The target is a bacterial protein containing a UBP-type domain, and the sequence used here may be only one domain of it.

Target sequence: MDLDGACTHINALGAVTRPKKLECEDCIKIGADWVHLRTCQTCGGTRCCDSSPNRHASRHAKSSGHPVVSSAEPGERWLYCYPDDNAAEY

The site considered spans strand residues, including R38, W78, Y80 and A87 to E89, along with helical Y82 and loops bearing D4, H36, C49 to S51 and E76. The binder is a nanobody of 119 residues, numbered sequentially rather than by an antibody scheme.

Starting nanobody: EVQLVESGGGVVQPGRSLRLSCAASGFTIRLNPMSWVRQAPGKGLEWIGDIRPGGILYYNPSLKSLVTISRDDSTNTLYLQMNSLRAEDTAIYYCAKKFIDNDDLFQLWGKGTLVTVSS

Structure prediction before any mutation:
Amino acid sequence: MDLDGACTHINALGAVTRPKKLECEDCIKIGADWVHLRTCQTCGGTRCCDSSPNRHASRHAKSSGHPVVSSAEPGERWLYCYPDDNAAEY
Amino acid sequence: EVQLVESGGGVVQPGRSLRLSCAASGFTIRLNPMSWVRQAPGKGLEWIGDIRPGGILYYNPSLKSLVTISRDDSTNTLYLQMNSLRAEDTAIYYCAKKFIDNDDLFQLWGKGTLVTVSS
């Protein structure tokens, strides 16, 4: 992609992956709640944001090395790169 | 320098409307979650609402009918429109920047602008 102000990790994306299901896949396994959802742009998994008790999306980014998520919240069209602390709208 | 500067406060009569402004410098408000928060005398902070990337708005349910948040990306300015003001709306009004992936944490605050609703 060629998004204004976006880091190289964000601009390396060909297209934005949408969530398959609006739930945190890791919270479901342990019966936990979440606040907002993020979808990994490398593997497509949807996980909870850092406002959530378990912070699964950022933990996944750190453990997997997958840098970029999209918001999975309705009406939100933005990407975020955890290592670069950088966001872009699409 | 990264900062937020609120303006538009002052003394206003009950029932009137007032628009507050928040000028941001050193970062782009379009790409960041931005908030309005107020503090009445002798009280704690009360969250008014957020505007997120994409223009998505969230409001405190108790204030939703009285306020409107907007922004002007070309001037990098956040606005709070308040209608039908009452004495209990007297407060210092702050704009704030949240972290992008964490809605619970404020990263940067303005100094605030005082609104006094008085006859």

Nothing here is measured: all structures and outcomes are computed predictions. Each mutant is made from the current lead and compared with it. The first lead is the starting nanobody, which cannot be placed reliably on the target.

## R52E

R52E reverses a charge in CDR2, where the arginine has no assignable contacts. The substitution seems to diminish predicted affinity and is dropped. The mutant also lacks a dependable binding mode, so contacts cannot explain the result.

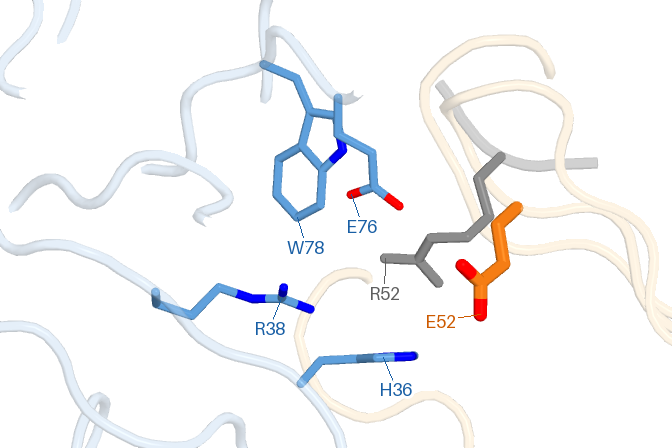
R52E is shown with the old side chain in gray, the new one in orange, and target H36, R38, E76 and W78 in blue. Only one of the repeated predictions is pictured each time, with dashes for its possible hydrogen bonds; the text goes by what most predictions agree on, which may be fewer bonds.

## P53I

P53I replaces the neighboring CDR2 proline, whose contacts are equally undefined. The resulting nanobody is predicted to bind far more tightly and becomes the current lead. It now adopts a defined position, with I53 against target W78 and E89. Isoleucine probably supplies a nonpolar surface suited to the tryptophan, and removing proline may also free the backbone.

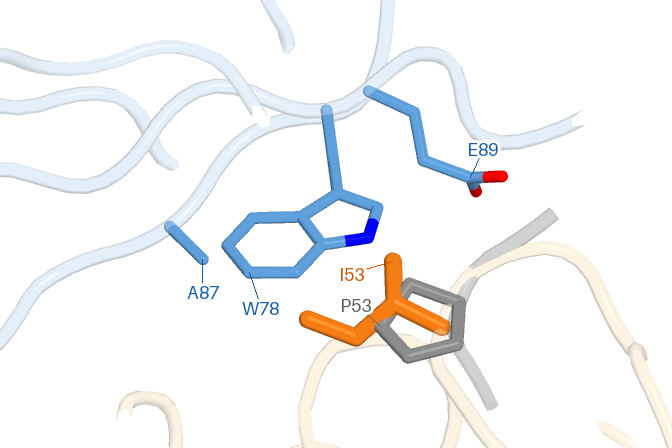
P53I is shown with target W78, A87 and E89.

## I53T/G54P

I53T/G54P alters the isoleucine resting on target W78 and E89, and a glycine that grazes E89. With this pair, the modelled hold loosens sharply. T53 keeps only W78, P54 brushes target G75 and E76, and binder R30 loses its salt bridge to target D4. Reduced nonpolar surface or a stiffened loop could be responsible, but the two cannot be separated.

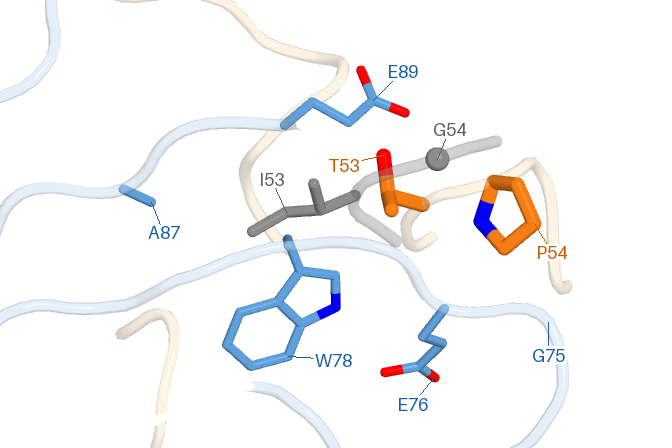
I53T/G54P is shown with target G75, E76, W78, A87 and E89.

## P33F/Y58R

Consider P33F/Y58R, which changes a CDR1 and a CDR2 residue, neither in lasting contact with the target. The pair improves predicted binding and is carried forward. F33 joins I53 against target W78, R58 finds no stable partner, and binder I100 leaves target A87. Fuller burial of the tryptophan is a plausible reason, although this mutant isolates neither substitution.

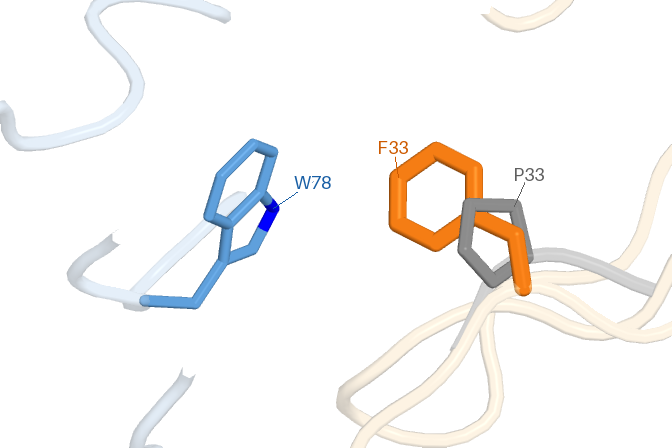
P33F is shown with target W78.

## F33I

F33I exchanges the ring lying against target W78 for a branched aliphatic chain. The mutant is predicted to bind about as well as the current lead, which keeps F33. I33 makes no persistent target contact, suggesting that direct contact between this position and W78 is dispensable.

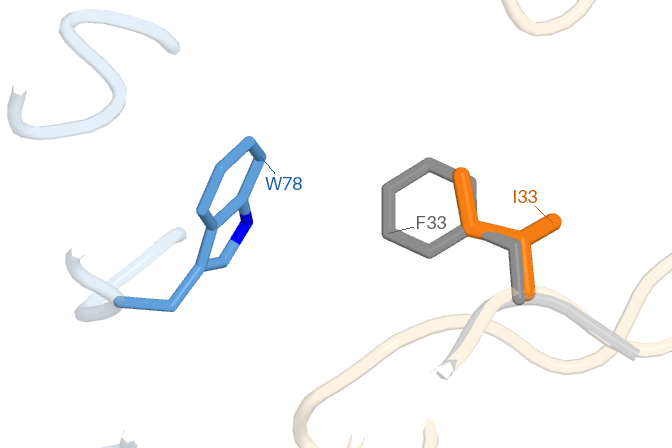
F33I is shown with target W78.

## I53L

I53L moves the branch point of the side chain touching target W78 and E89. It seems to diminish computed affinity. L53 keeps those partners and adds A87, and the binder's G54 backbone hydrogen-bonds to E89, but binder L31 loses target A88. Leucine may shift how the loops sit, at a cost the new contacts do not repay.

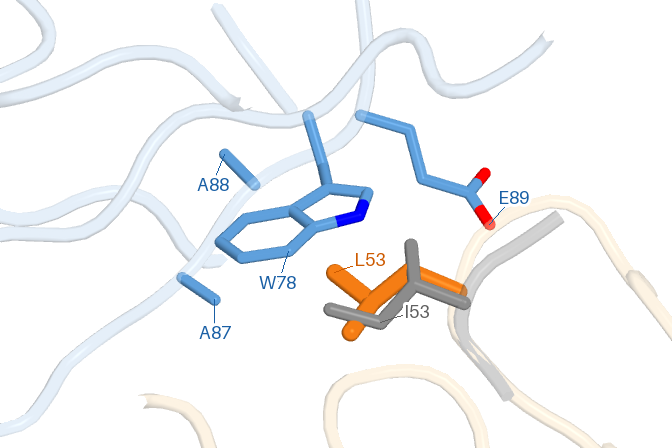
I53L is shown with target W78, A87, A88 and E89.

## I53Y

I53Y puts a large aromatic residue where isoleucine meets target W78 and E89. The result is a far looser predicted binder than the current lead, so I53 stays. The nanobody no longer settles into a reliable position, perhaps because the ring exceeds the available space.

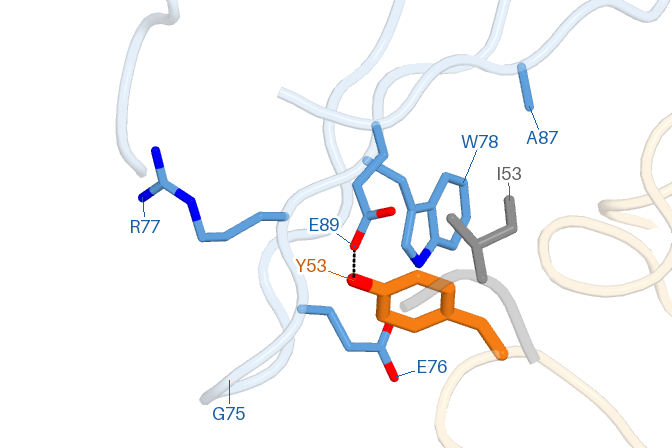
I53Y is shown with target G75 to W78, A87 and E89.

## R58Y/N102H

R58Y/N102H restores tyrosine in place of an unengaged arginine and replaces a CDR3 asparagine that hydrogen-bonds to target S51 and the D50 backbone. With both changes, the predicted hold loosens. Y58 touches target H36 and hydrogen-bonds to E76, while H102 bonds to D50 but loses the asparagine's hydrogen bonds. Histidine may fit this target loop less well, though either substitution could carry the penalty.

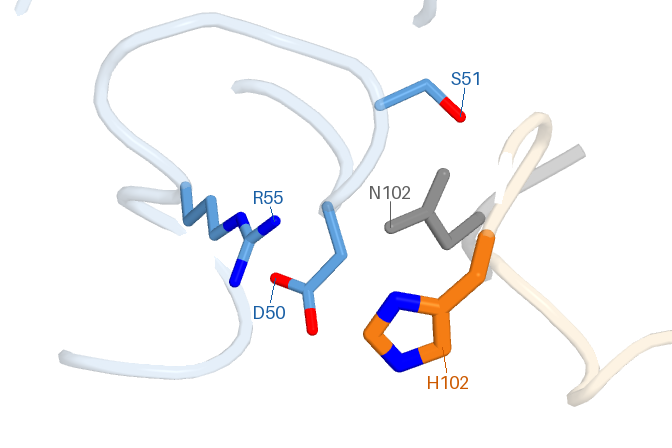
N102H is shown with target D50, S51 and R55.

## D103L

Consider D103L, at a CDR3 aspartate that hydrogen-bonds to target S51 through both backbone and side chain. It worsens predicted binding. Only the backbone bond survives, and leucine probably suits these polar surroundings poorly.

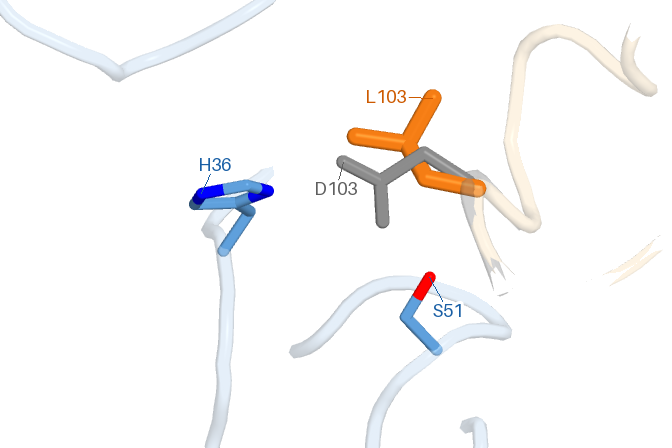
D103L is shown with target H36 and S51.

## D103N

D103N keeps the shape of the aspartate bonded to target S51 but removes its charge. This mutant is also predicted to bind worse than the current lead, and D103 stays. Again only the backbone bond remains. Since asparagine is polar too, the preference appears to be for the carboxylate itself.

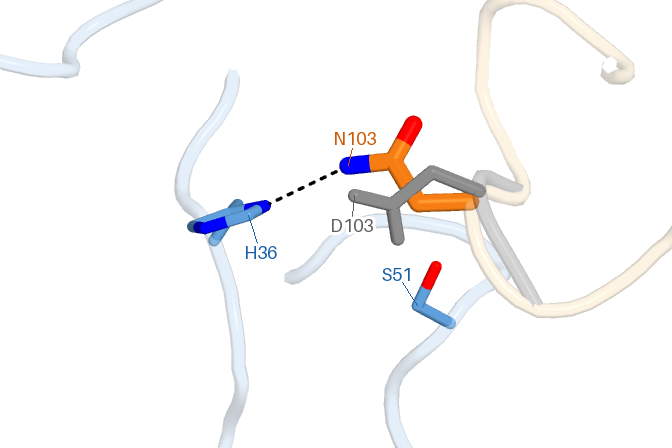
D103N is shown with target H36 and S51.

## L31R/I100L

L31R/I100L changes a CDR1 leucine touching target A88 and a CDR3 isoleucine lying across target W78 and Y80. The pair seems to diminish predicted affinity greatly. R31 meets target G5, while L100 leaves W78 and sits against Y80, D85 and A87. Binder R30 loses its salt bridges to target D4 and E89, although binder R52 gains one to target E76. This suggests a shifted interface, for which neither substitution can be blamed alone.

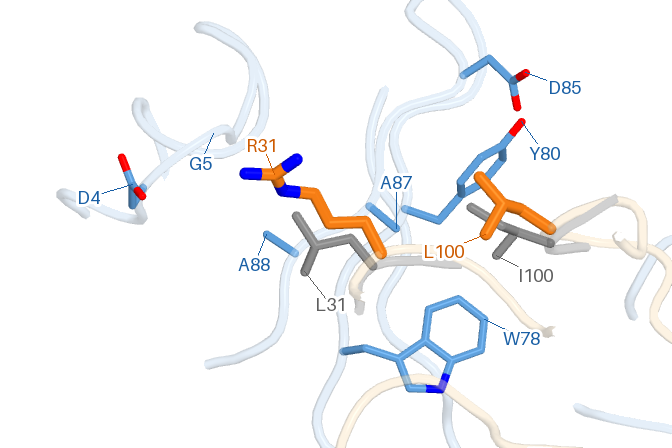
L31R/I100L is shown with target D4, G5, W78, Y80, D85, A87 and A88.

## F99H

F99H replaces a CDR3 phenylalanine that has no lasting target contact. The resulting nanobody is predicted to bind more tightly and becomes the current lead. H99 rests against target Y80 and hydrogen-bonds to it, which a phenyl ring cannot do in the same way. That pairing apparently outweighs the loss of binder D101's contact with Y80 and of hydrogen bonds from binder N102 to the target D50 backbone and from the D103 side chain to target S51.

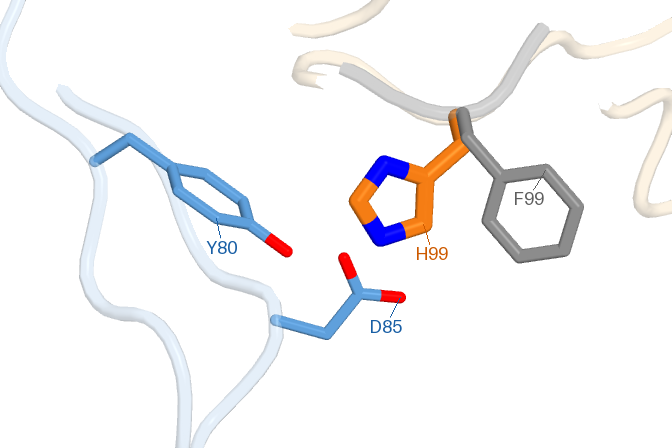
F99H is shown with target Y80 and D85.

## D101T

D101T replaces a CDR3 aspartate that forms a salt bridge with target R38, touches C49, and hydrogen-bonds to Y82 and the backbone of D50 and S51. With threonine, the modelled hold loosens greatly. T101 still bonds to D50 and touches Y80 and Y82, but the salt bridge and the bonds to S51 and Y82 disappear. Binder H99 also loses Y80. The carboxylate probably organizes this whole polar network.

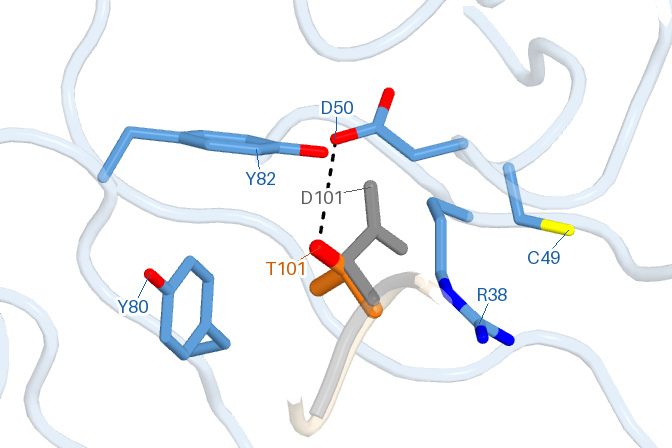
D101T is shown with target R38, C49, D50, Y80 and Y82.

## D101N

Consider D101N, which neutralizes the same aspartate, paired with target R38 but also close to the like charge of target D50. It worsens predicted binding severely, and D101 stays. N101 hydrogen-bonds to R38 and Y82 but lacks the salt bridge and the backbone bonds to D50 and S51. These seem to be worth much more than any relief of repulsion.

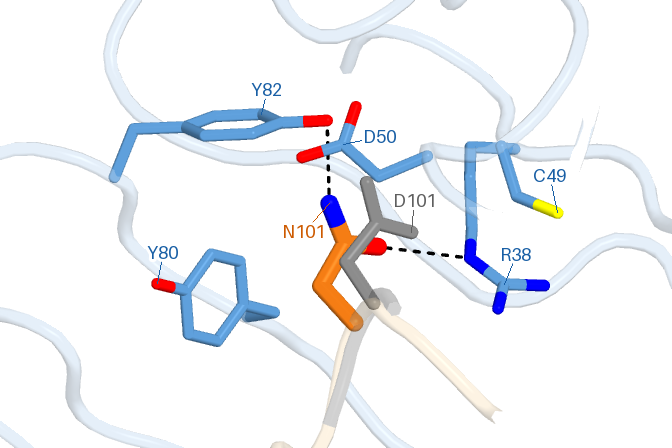
D101N is shown with target R38, C49, D50, Y80 and Y82.

## F33S

F33S puts a small polar residue in place of the ring touching target W78. The mutant is a worse predicted binder than the current lead. S33 loses that contact, but so does the tolerated isoleucine. The difference may therefore lie in hydrophobic bulk that supports the binder's own loops.

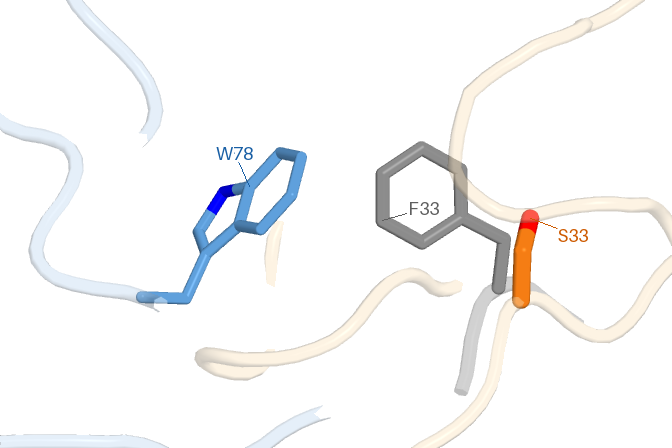
F33S is shown with target W78.

## H99W

H99W enlarges the ring that touches and hydrogen-bonds to target Y80. It seems to diminish computed affinity, and H99 stays. W99 loses Y80 and only skims target D85, although binder N102 regains its hydrogen bonds. The indole is probably too large to take up histidine's geometry.

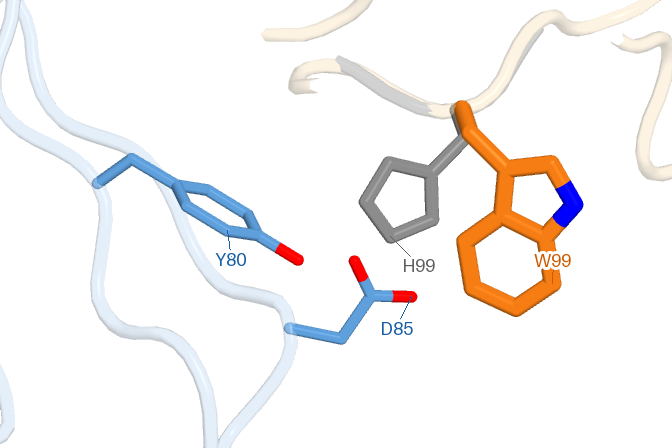
H99W is shown with target Y80 and D85.

## N102M

N102M puts a longer, nonpolar chain where asparagine now simply leans on target D50. The result is a looser predicted binder than the current lead. M102 reaches target R55 as well as D50, but binder H99 no longer nestles against target Y80, and binder Q107 loses its hydrogen bond to target D85. This charged patch may prefer a polar partner.

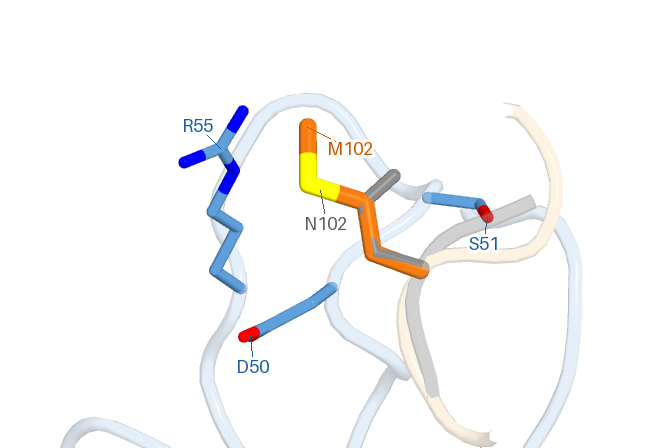
N102M is shown with target D50, S51 and R55.

## N102Q

N102Q lengthens the side chain beside target D50 while keeping its amide. With glutamine, the predicted hold is essentially unchanged, and the current lead keeps N102. Q102 still touches D50, and binder D103 regains its side-chain bond to target S51. Binder Q107 loses target D85 here too, so that loss alone is unlikely to explain the methionine result.

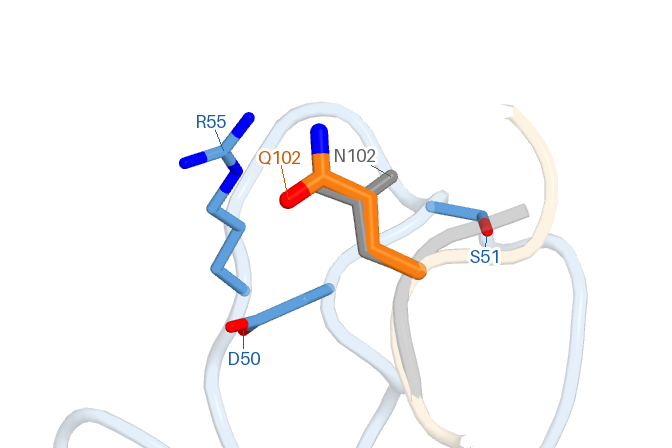
N102Q is shown with target D50, S51 and R55.

## What the predictions favor

The best design overall carries P33F/P53I/Y58R/F99H. It has a confidently modelled interface and is predicted to bind far better than the starting nanobody.

Final nanobody: EVQLVESGGGVVQPGRSLRLSCAASGFTIRLNFMSWVRQAPGKGLEWIGDIRIGGILRYNPSLKSLVTISRDDSTNTLYLQMNSLRAEDTAIYYCAKKHIDNDDLFQLWGKGTLVTVSS

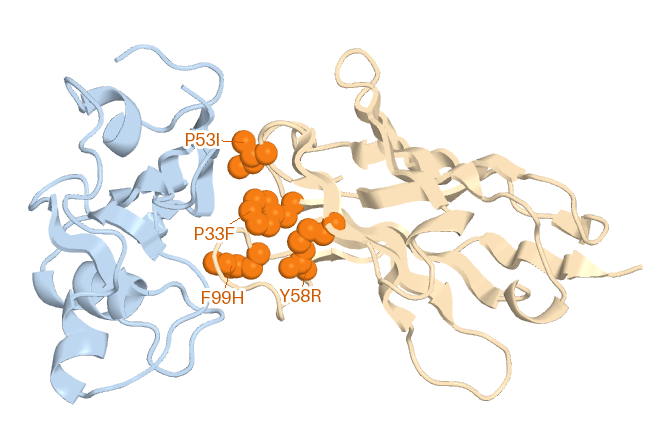
The final complex is shown with the target in pale blue, the binder in pale orange, and side chains that differ from the start as orange spheres.

The predictions favor nonpolar cover for target W78, supplied by binder F33, I53 and I100. Position 53 is selective for isoleucine: leucine is worse and tyrosine far worse. Position 33 accepts phenylalanine or isoleucine but does less well with serine.

Beside this patch, they favor a polar CDR3. Aspartate at 101, paired with target R38 and bonded to target Y82 and the D50–S51 backbone, is the strongest preference there. Histidine at 99 suits target Y80, an amide of either length suits position 102, and aspartate is preferred at 103, although this was tested only before F99H.

Elsewhere, binder R30 forms salt bridges with target D4 and E89, while binder L31, I56 and Q107 meet target A88, E76 and D85, respectively. None of these binder residues is varied alone, nor are R58 and I100, so their individual worth is uncertain.

The predictions argue against neutralizing D101 or D103, placing large rings at 53 or 99, and introducing nonpolar chains at 102 or 103. They also disfavor I53T/G54P and L31R/I100L, both of which disturb R30's salt bridges. Added contacts do not by themselves improve predicted binding, which appears to depend more on matching shape around target W78 and charge at target R38.